# Refining a minibinder against a Haemophilus Sel1 repeat protein

The starting design was a 90-residue minibinder with three helices resting on a largely helical target, a Sel1 repeat family protein from Haemophilus.

Target sequence: MNKFKITVTTILLGLSLISVSTYTSAWTAEQSKIAAAMSDRLMQAVNEVEARNYSKAIEYAEPVANTPITEYNQEIVVMAQFFLGYSHLAKKNKKKAILWLQKACKNGHSDSCEMLENNKK

Starting binder: NPDADAVDAIARRALIRLKIAELIFINRGGRKTFIRTMRRALFPSDDDDDGDDDEAFAELEALVDGDGDDEDDEDLEELAELAEELEELA

Predicted complex (target, then binder):
Amino acid sequence: MNKFKITVTTILLGLSLISVSTYTSAWTAEQSKIAAAMSDRLMQAVNEVEARNYSKAIEYAEPVANTPITEYNQEIVVMAQFFLGYSHLAKKNKKKAILWLQKACKNGHSDSCEMLENNKK
Amino acid sequence: NPDADAVDAIARRALIRLKIAELIFINRGGRKTFIRTMRRALFPSDDDDDGDDDEAFAELEALVDGDGDDEDDEDLEELAELAEELEELA
């Protein structure tokens, strides 16, 4: 049994209960809620990728991947673009996969850049 | 500003969970193997010929959590740091 995974799961369950009861001030809290919601939605997409449900993964990831990048959401958006590229590749949409991975790379996702490196001579 | 810090912690916690999930995903079968197999699926060789695109992606999906030598020590260290930061934000 993996103690690391059990520990993370237990912490997330406890944090879920605490998080419901704590709010902060107005527009800063709203920005945080938006970023957290984007992260939670993308996590659903990742879970669908792991279950090999690529059509659902695309459905969950695409709105996140299309969100304009801000200081708070850049890492979330580029990860969404990576998983979107992966999911399109899984559906044999190779051109679309390359376009999404190129976008992720341009926006700072280094692993996507590495995956594309052998693309030209 | 303590109020900004508390709000930022909510967003950071959700992001850290996501970063952990991605690192585990990319290290499936070892980072180098994952990236190489992705390249093969994206850009199959001209001389392979006979529908190898399906086989390249099937190989990618078949990767399992790594045997020790294929794992990236830097990624394992990052996973530990992210888990520690997640607990601090609790």

All structures and binding effects described here were computed, not measured.

Binder helix 1 ran along the target, setting L18 against target M43 and M79, and F25 against target F82, F83 and Y86. Helix 2 covered target Y86, L89 and M115, while helix 3 reached target R52 and K92. Each design below was compared with the parent sequence, meaning the best one so far. Changes always refer to the binder.

## 1. R17K, L18F and M38Y

In helix 1, R17 grazed target M43, and L18 packed against target S39, L42, M43 and M79. In helix 2, M38 lay on target Y86, L89 and M115. The three changes, compared with the parent sequence, were predicted to reduce affinity sharply.

The binder adopted a different pose. K17 paired with target D111 and F18 reached target V46, but Y38 had no stable contact. The rigid rings may have fitted poorly where more pliable side chains had sat.

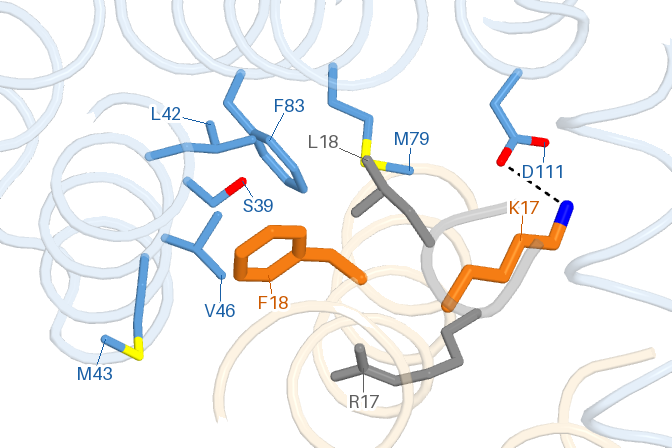
L18F and R17K near target M43, V46, M79 and D111, with old side chains in gray, new ones in orange and target residues in blue. Throughout, dashed lines are the polar contacts of just the one model drawn; the text follows the consensus of the predictions, so the two can differ.

## 2. A21V, I35Y and D54N

Binder A21 touched target M43, I35 packed against target E114 and M115, and D54 formed a salt bridge with target K92. According to the structural model, these changes left binding essentially unaffected, and the parent sequence stayed.

V21 added target V46, Y35 hydrogen-bonded to target D111, and N54 held target K92 through a hydrogen bond. These sites apparently had some latitude, though gains and losses may have cancelled.

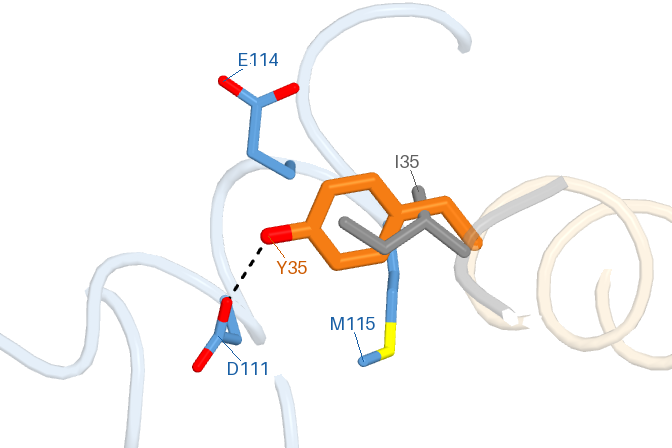
I35Y beside target D111, E114 and M115.

## 3. R39Y, L42Y and D65N

In helix 2, R39 hydrogen-bonded to the backbone of target E114, packed on target M115 and paired with target E117, while L42 lay against target L89 and L101. Binder D65 brushed target K5. Due to these changes, the predicted interaction was severely undermined.

In a different pose, Y39 met target M79, Y42 lacked a lasting partner, and N65 still brushed target K5. Either tyrosine could have dislodged helix 2.

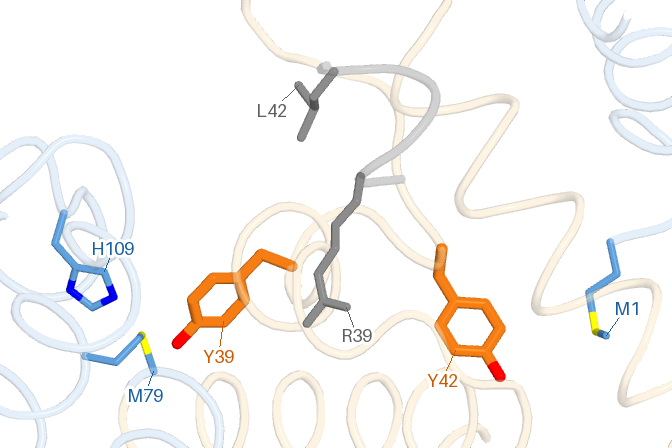
L42Y and R39Y, overlaid on the variant's pose, with target M1, M79 and H109.

## 4. R39Y and D65E

This design again replaced the arginine beside target E114, M115 and E117, now keeping L42 and lengthening the acid that skimmed target K5. The pair was predicted to reduce affinity greatly relative to the parent sequence.

The pose shifted and Y39 settled on target E75, while E65 remained marginal. As the change shared with design 3, R39Y was the likelier cause, perhaps because a ring could not reproduce arginine's flexible reach to the target backbone.

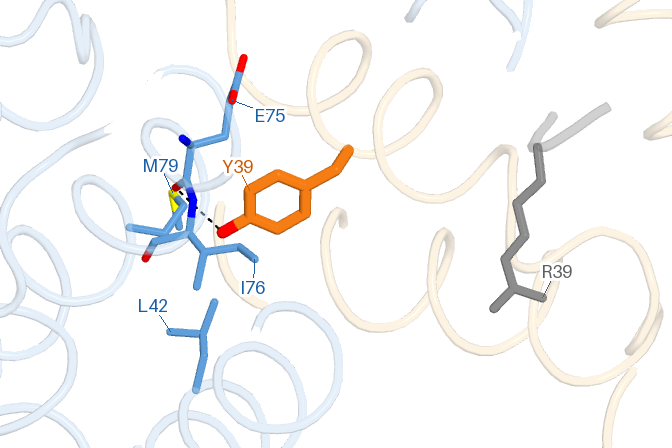
R39Y, overlaid on the variant's pose, with target E75, I76 and M79.

## 5. L18Y, I35K and M38W

Binder L18 sat among target L42, M43 and M79, while I35 and M38 shared target M115. According to the structural model, replacing all three decreased binding drastically.

The binder docked differently, with Y18 reaching target V46 but neither K35 nor W38 engaged. As in design 1, aromatics entered positions 18 and 38 together, so crowding was plausible but could not be assigned to either.

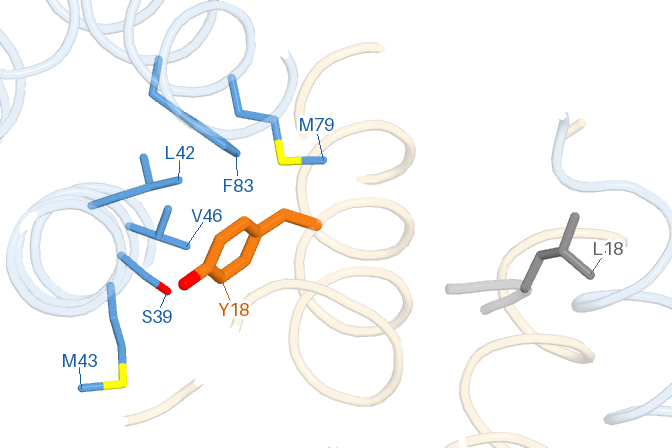
L18Y, overlaid on the variant's pose, among target L42, M43, V46 and M79.

## 6. E61D and V64L

In helix 3, E61 held target R52 through packing, a salt bridge and a backbone hydrogen bond, and also hydrogen-bonded to target Y54. Binder V64 had no consistent partner. Due to these changes, the modelled interaction was reinforced, and this design became the parent sequence.

D61 kept its hold on target R52 but released target Y54, and L64 now packed on that same arginine. As the pose shifted, binder F57 traded target Y54 and Y86 for K92 and K94, and binder L60 gained target L89. An acid for the arginine's charge and a leucine for its hydrocarbon stem probably seated the helix better.

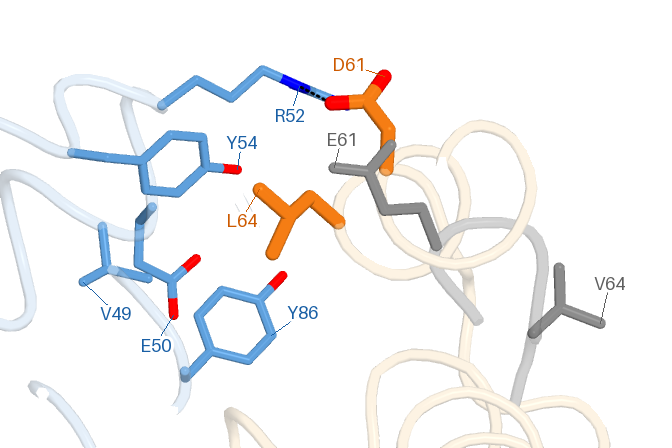
E61D and V64L around target R52 and Y54.

## 7. R28L, I35Q and D53K

Binder R28 and D53 formed salt bridges with target E50 and K94, respectively, and I35 rested on target E114 and M115. These changes were predicted to reduce affinity steeply against the new parent sequence.

No reliable pose emerged, leaving the new contacts unknown. Removing both charge pairs, and placing a lysine near target K94, may have been responsible.

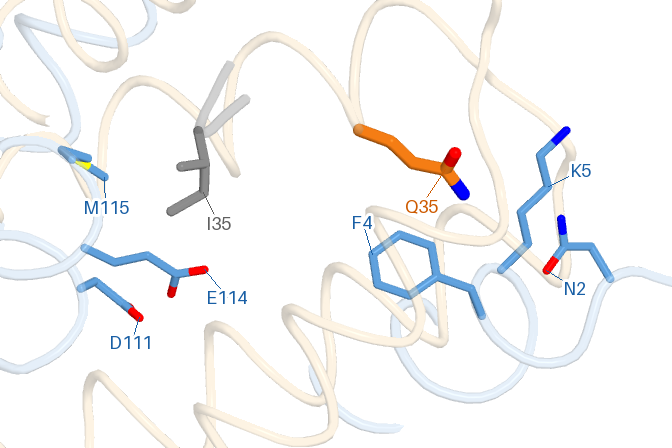
I35Q, laid onto the parent's pose, near target D111, E114 and M115.

## 8. A21P, A41P and L64A

Binder A21 in helix 1 touched target M43, A41 in helix 2 touched target L89, and L64 covered target R52. According to the structural model, the changes decreased binding profoundly.

The binder could not be placed with confidence. Proline lacks the backbone hydrogen a helix needs, so both helices may have been distorted, obscuring any effect of shortening L64.

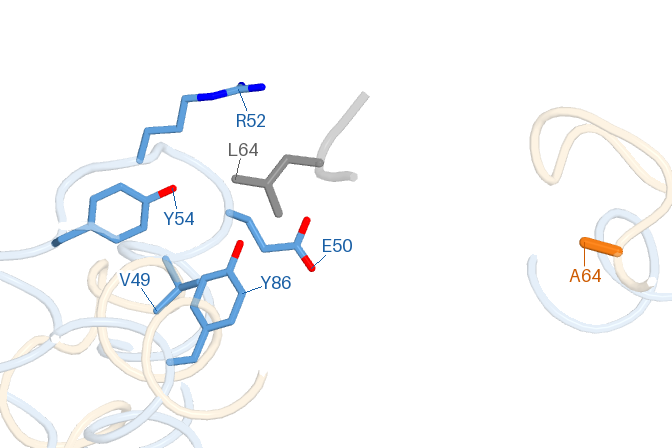
L64A, laid onto the parent's pose, near target R52 and Y54.

## 9. A4P, D8E and G29M

Binder A4 and D8 lay early in helix 1, and G29 in the following loop. None touched the target steadily. Due to these changes, the predicted interaction was strengthened, and all three joined the parent sequence.

E8 packed on target W27, plausibly helped by its extra length. In the shifted pose, binder V7 gained target K33 and A11 gained target S32 and A36, though binder L18 left target I76. P4 and M29 made no stable contacts, so any contribution was presumably indirect. Proline is generally easier to accommodate in a helix's first turn.

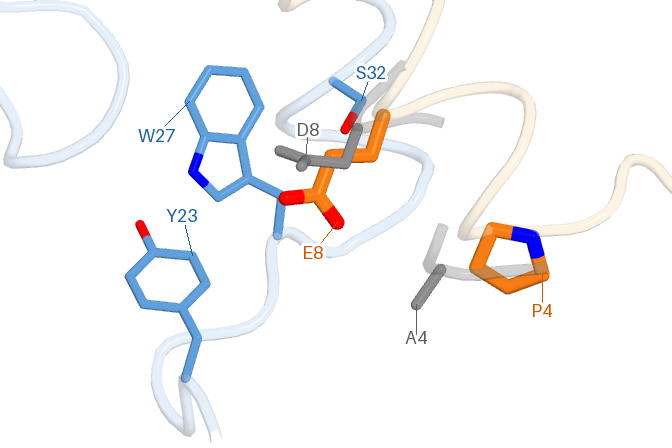
D8E and A4P, overlaid on the variant's pose, with target Y23, W27 and S32.

## 10. R31E, R39H and A41L

In helix 2, R31 paired with target D111, R39 bonded to the backbone of target E114 and E117, and A41 touched target L89. The changes, compared with the parent sequence, were predicted to reduce affinity heavily.

H39 still found target backbone and L41 kept target L89, but E31 put a negative charge beside target D111. The pose shifted, and binder F57 and L60 lost target L89. Charge repulsion was a likely contributor.

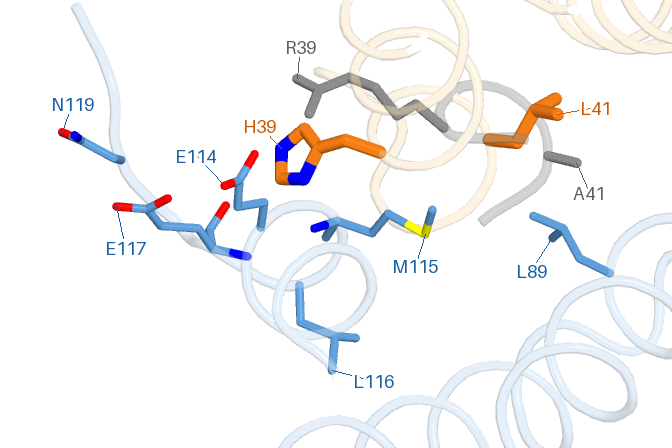
R39H and A41L near target L89, E114, M115 and E117.

## 11. I10M, A14N and L60S

In helix 1, I10 lightly touched target A36, and A14 skimmed target S39 and D40. In helix 3, L60 packed against target Y86, L89 and A90. According to the structural model, these changes decreased binding.

M10 packed on target A36 and N14 bonded to its backbone, but S60 disengaged, and binder F57 left target K92 and K94 as the pose shifted. Losing leucine's nonpolar surface seemingly outweighed the additions.

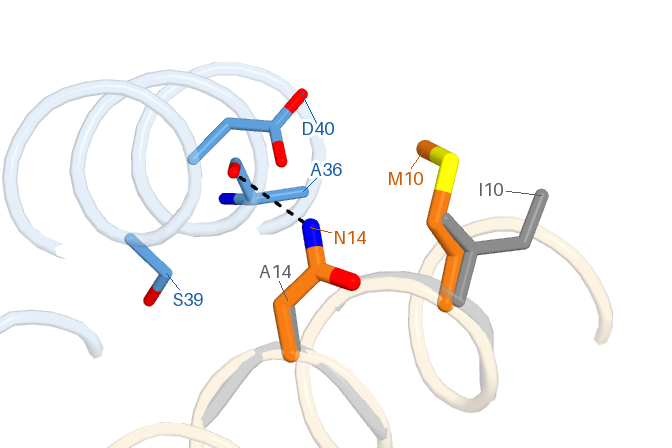
A14N and I10M beside target A36, S39 and D40.

## 12. R39Q, D70E and A90E

Binder R39 lay on target M115 and bonded to the neighbouring backbone, while loop residues D70 and A90 had no regular partners. With these changes, the modelled interaction was largely undisturbed, and the parent sequence was retained.

Q39 kept target M115 and the backbone bond to target E114, and both glutamates stayed clear. Position 39 therefore seemed to need a flexible hydrogen-bond donor more than a positive charge, consistent with the tyrosine and histidine designs.

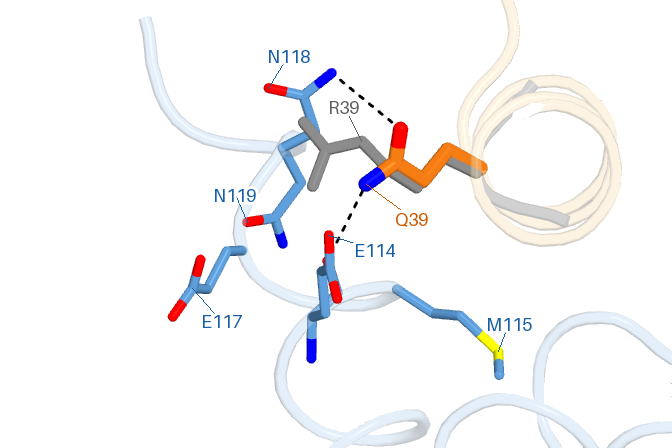
R39Q beside target E114, M115 and E117.

## 13. L60D, L63V and L64P

In helix 3, L60 covered target Y86, L89 and A90, L63 grazed target Y86, and L64 lay on target R52. Replacing them was predicted to reduce affinity relative to the parent sequence.

None of the new residues held a contact, and binder F57 again lost target K92 and K94. Aspartate probably suited the nonpolar patch poorly, like serine before it, and proline may have bent the helix.

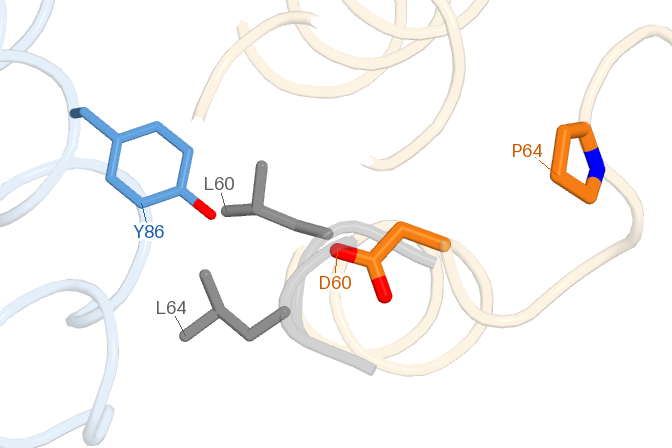
L60D and L64P, overlaid on the variant's pose, with target Y86.

## 14. L15F and M38F

Binder L15 packed on target E75, and M38 on target Y86, L89 and M115. According to the structural model, the two phenylalanines decreased binding dramatically.

Yet F15 added target I76 and M79, and F38 added target L101. Binder E8 and R12, however, lost target W27. The contacts explained little of so large a drop, although every design with a ring at position 38 had fared badly.

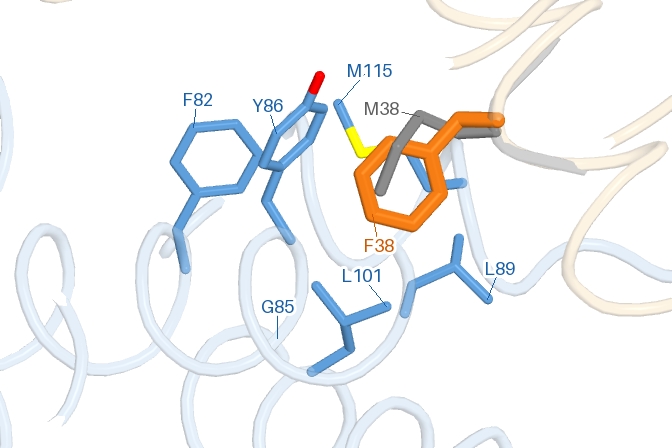
M38F among target Y86, L89, L101 and M115.

## 15. V7L and R31T

Binder V7 nestled against target A29, S32 and K33, and R31 formed its salt bridge with target D111. Due to these changes, the predicted interaction was badly undermined.

L7 kept only target A29, T31 scarcely reached target D111, and binder E8 and R12 left target W27. Both a poorer fit at the start of helix 1 and the missing salt bridge may have mattered.

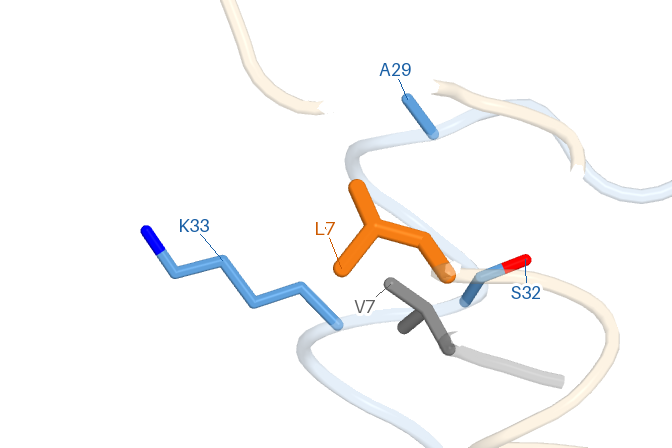
V7L beside target A29, S32 and K33.

## 16. L15I and I26K

In helix 1, L15 rested on target E75, while I26 only brushed target F82 and D111. The pair was predicted to roughly preserve affinity, so the parent sequence stood.

I15 moved to target W27 and I76, and K26 packed on target F82 and paired with target D111. The contacts did not explain why these additions brought no gain.

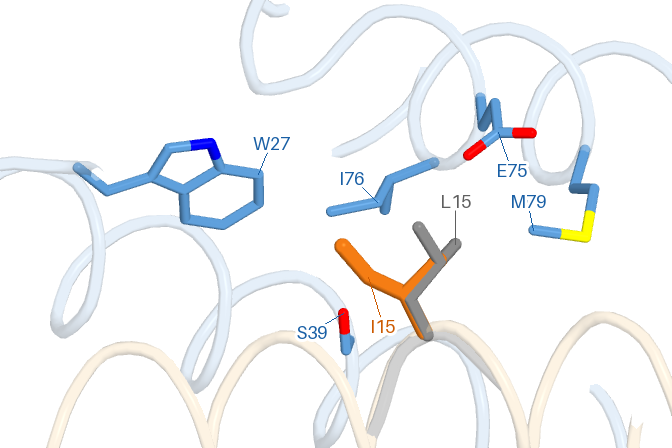
L15I near target W27, E75 and I76.

## The best design

Design 9 was the best overall, carrying A4P, D8E, G29M, E61D and V64L. Its interface was modelled confidently, and it was predicted to bind far better than the start.

Final binder: NPDPDAVEAIARRALIRLKIAELIFINRMGRKTFIRTMRRALFPSDDDDDGDDDEAFAELDALLDGDGDDEDDEDLEELAELAEELEELA

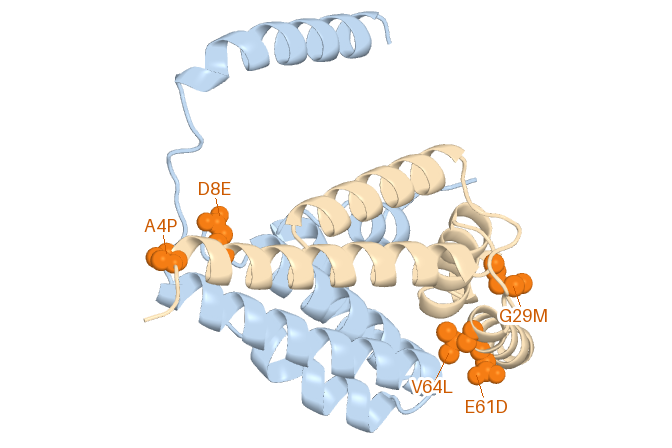
The final complex, with the target in pale blue, the binder in pale orange and the changed side chains as orange spheres.

## What this target wants

The predictions favored a nonpolar core, with binder L18 against target M43 and M79, and M38, L42 and L60 around target L89. Binder F25 and F34 also covered target F82 and Y86, but were never varied.

Around that core, they favored valine at binder position 7, glutamate at 8 against target W27, and arginine at 31 opposite target D111. Position 39 suited a flexible donor, arginine or glutamine, while aspartate at 61 and leucine at 64 together held target R52.

The predictions disfavored designs with rings at binder positions 18, 38 or 39, polar residues at 60, mid-helix prolines, or the loss of the salt bridges to target D111 or E50. Because changes came in groups, these remain inferences, and additional contacts alone did not ensure better predicted binding.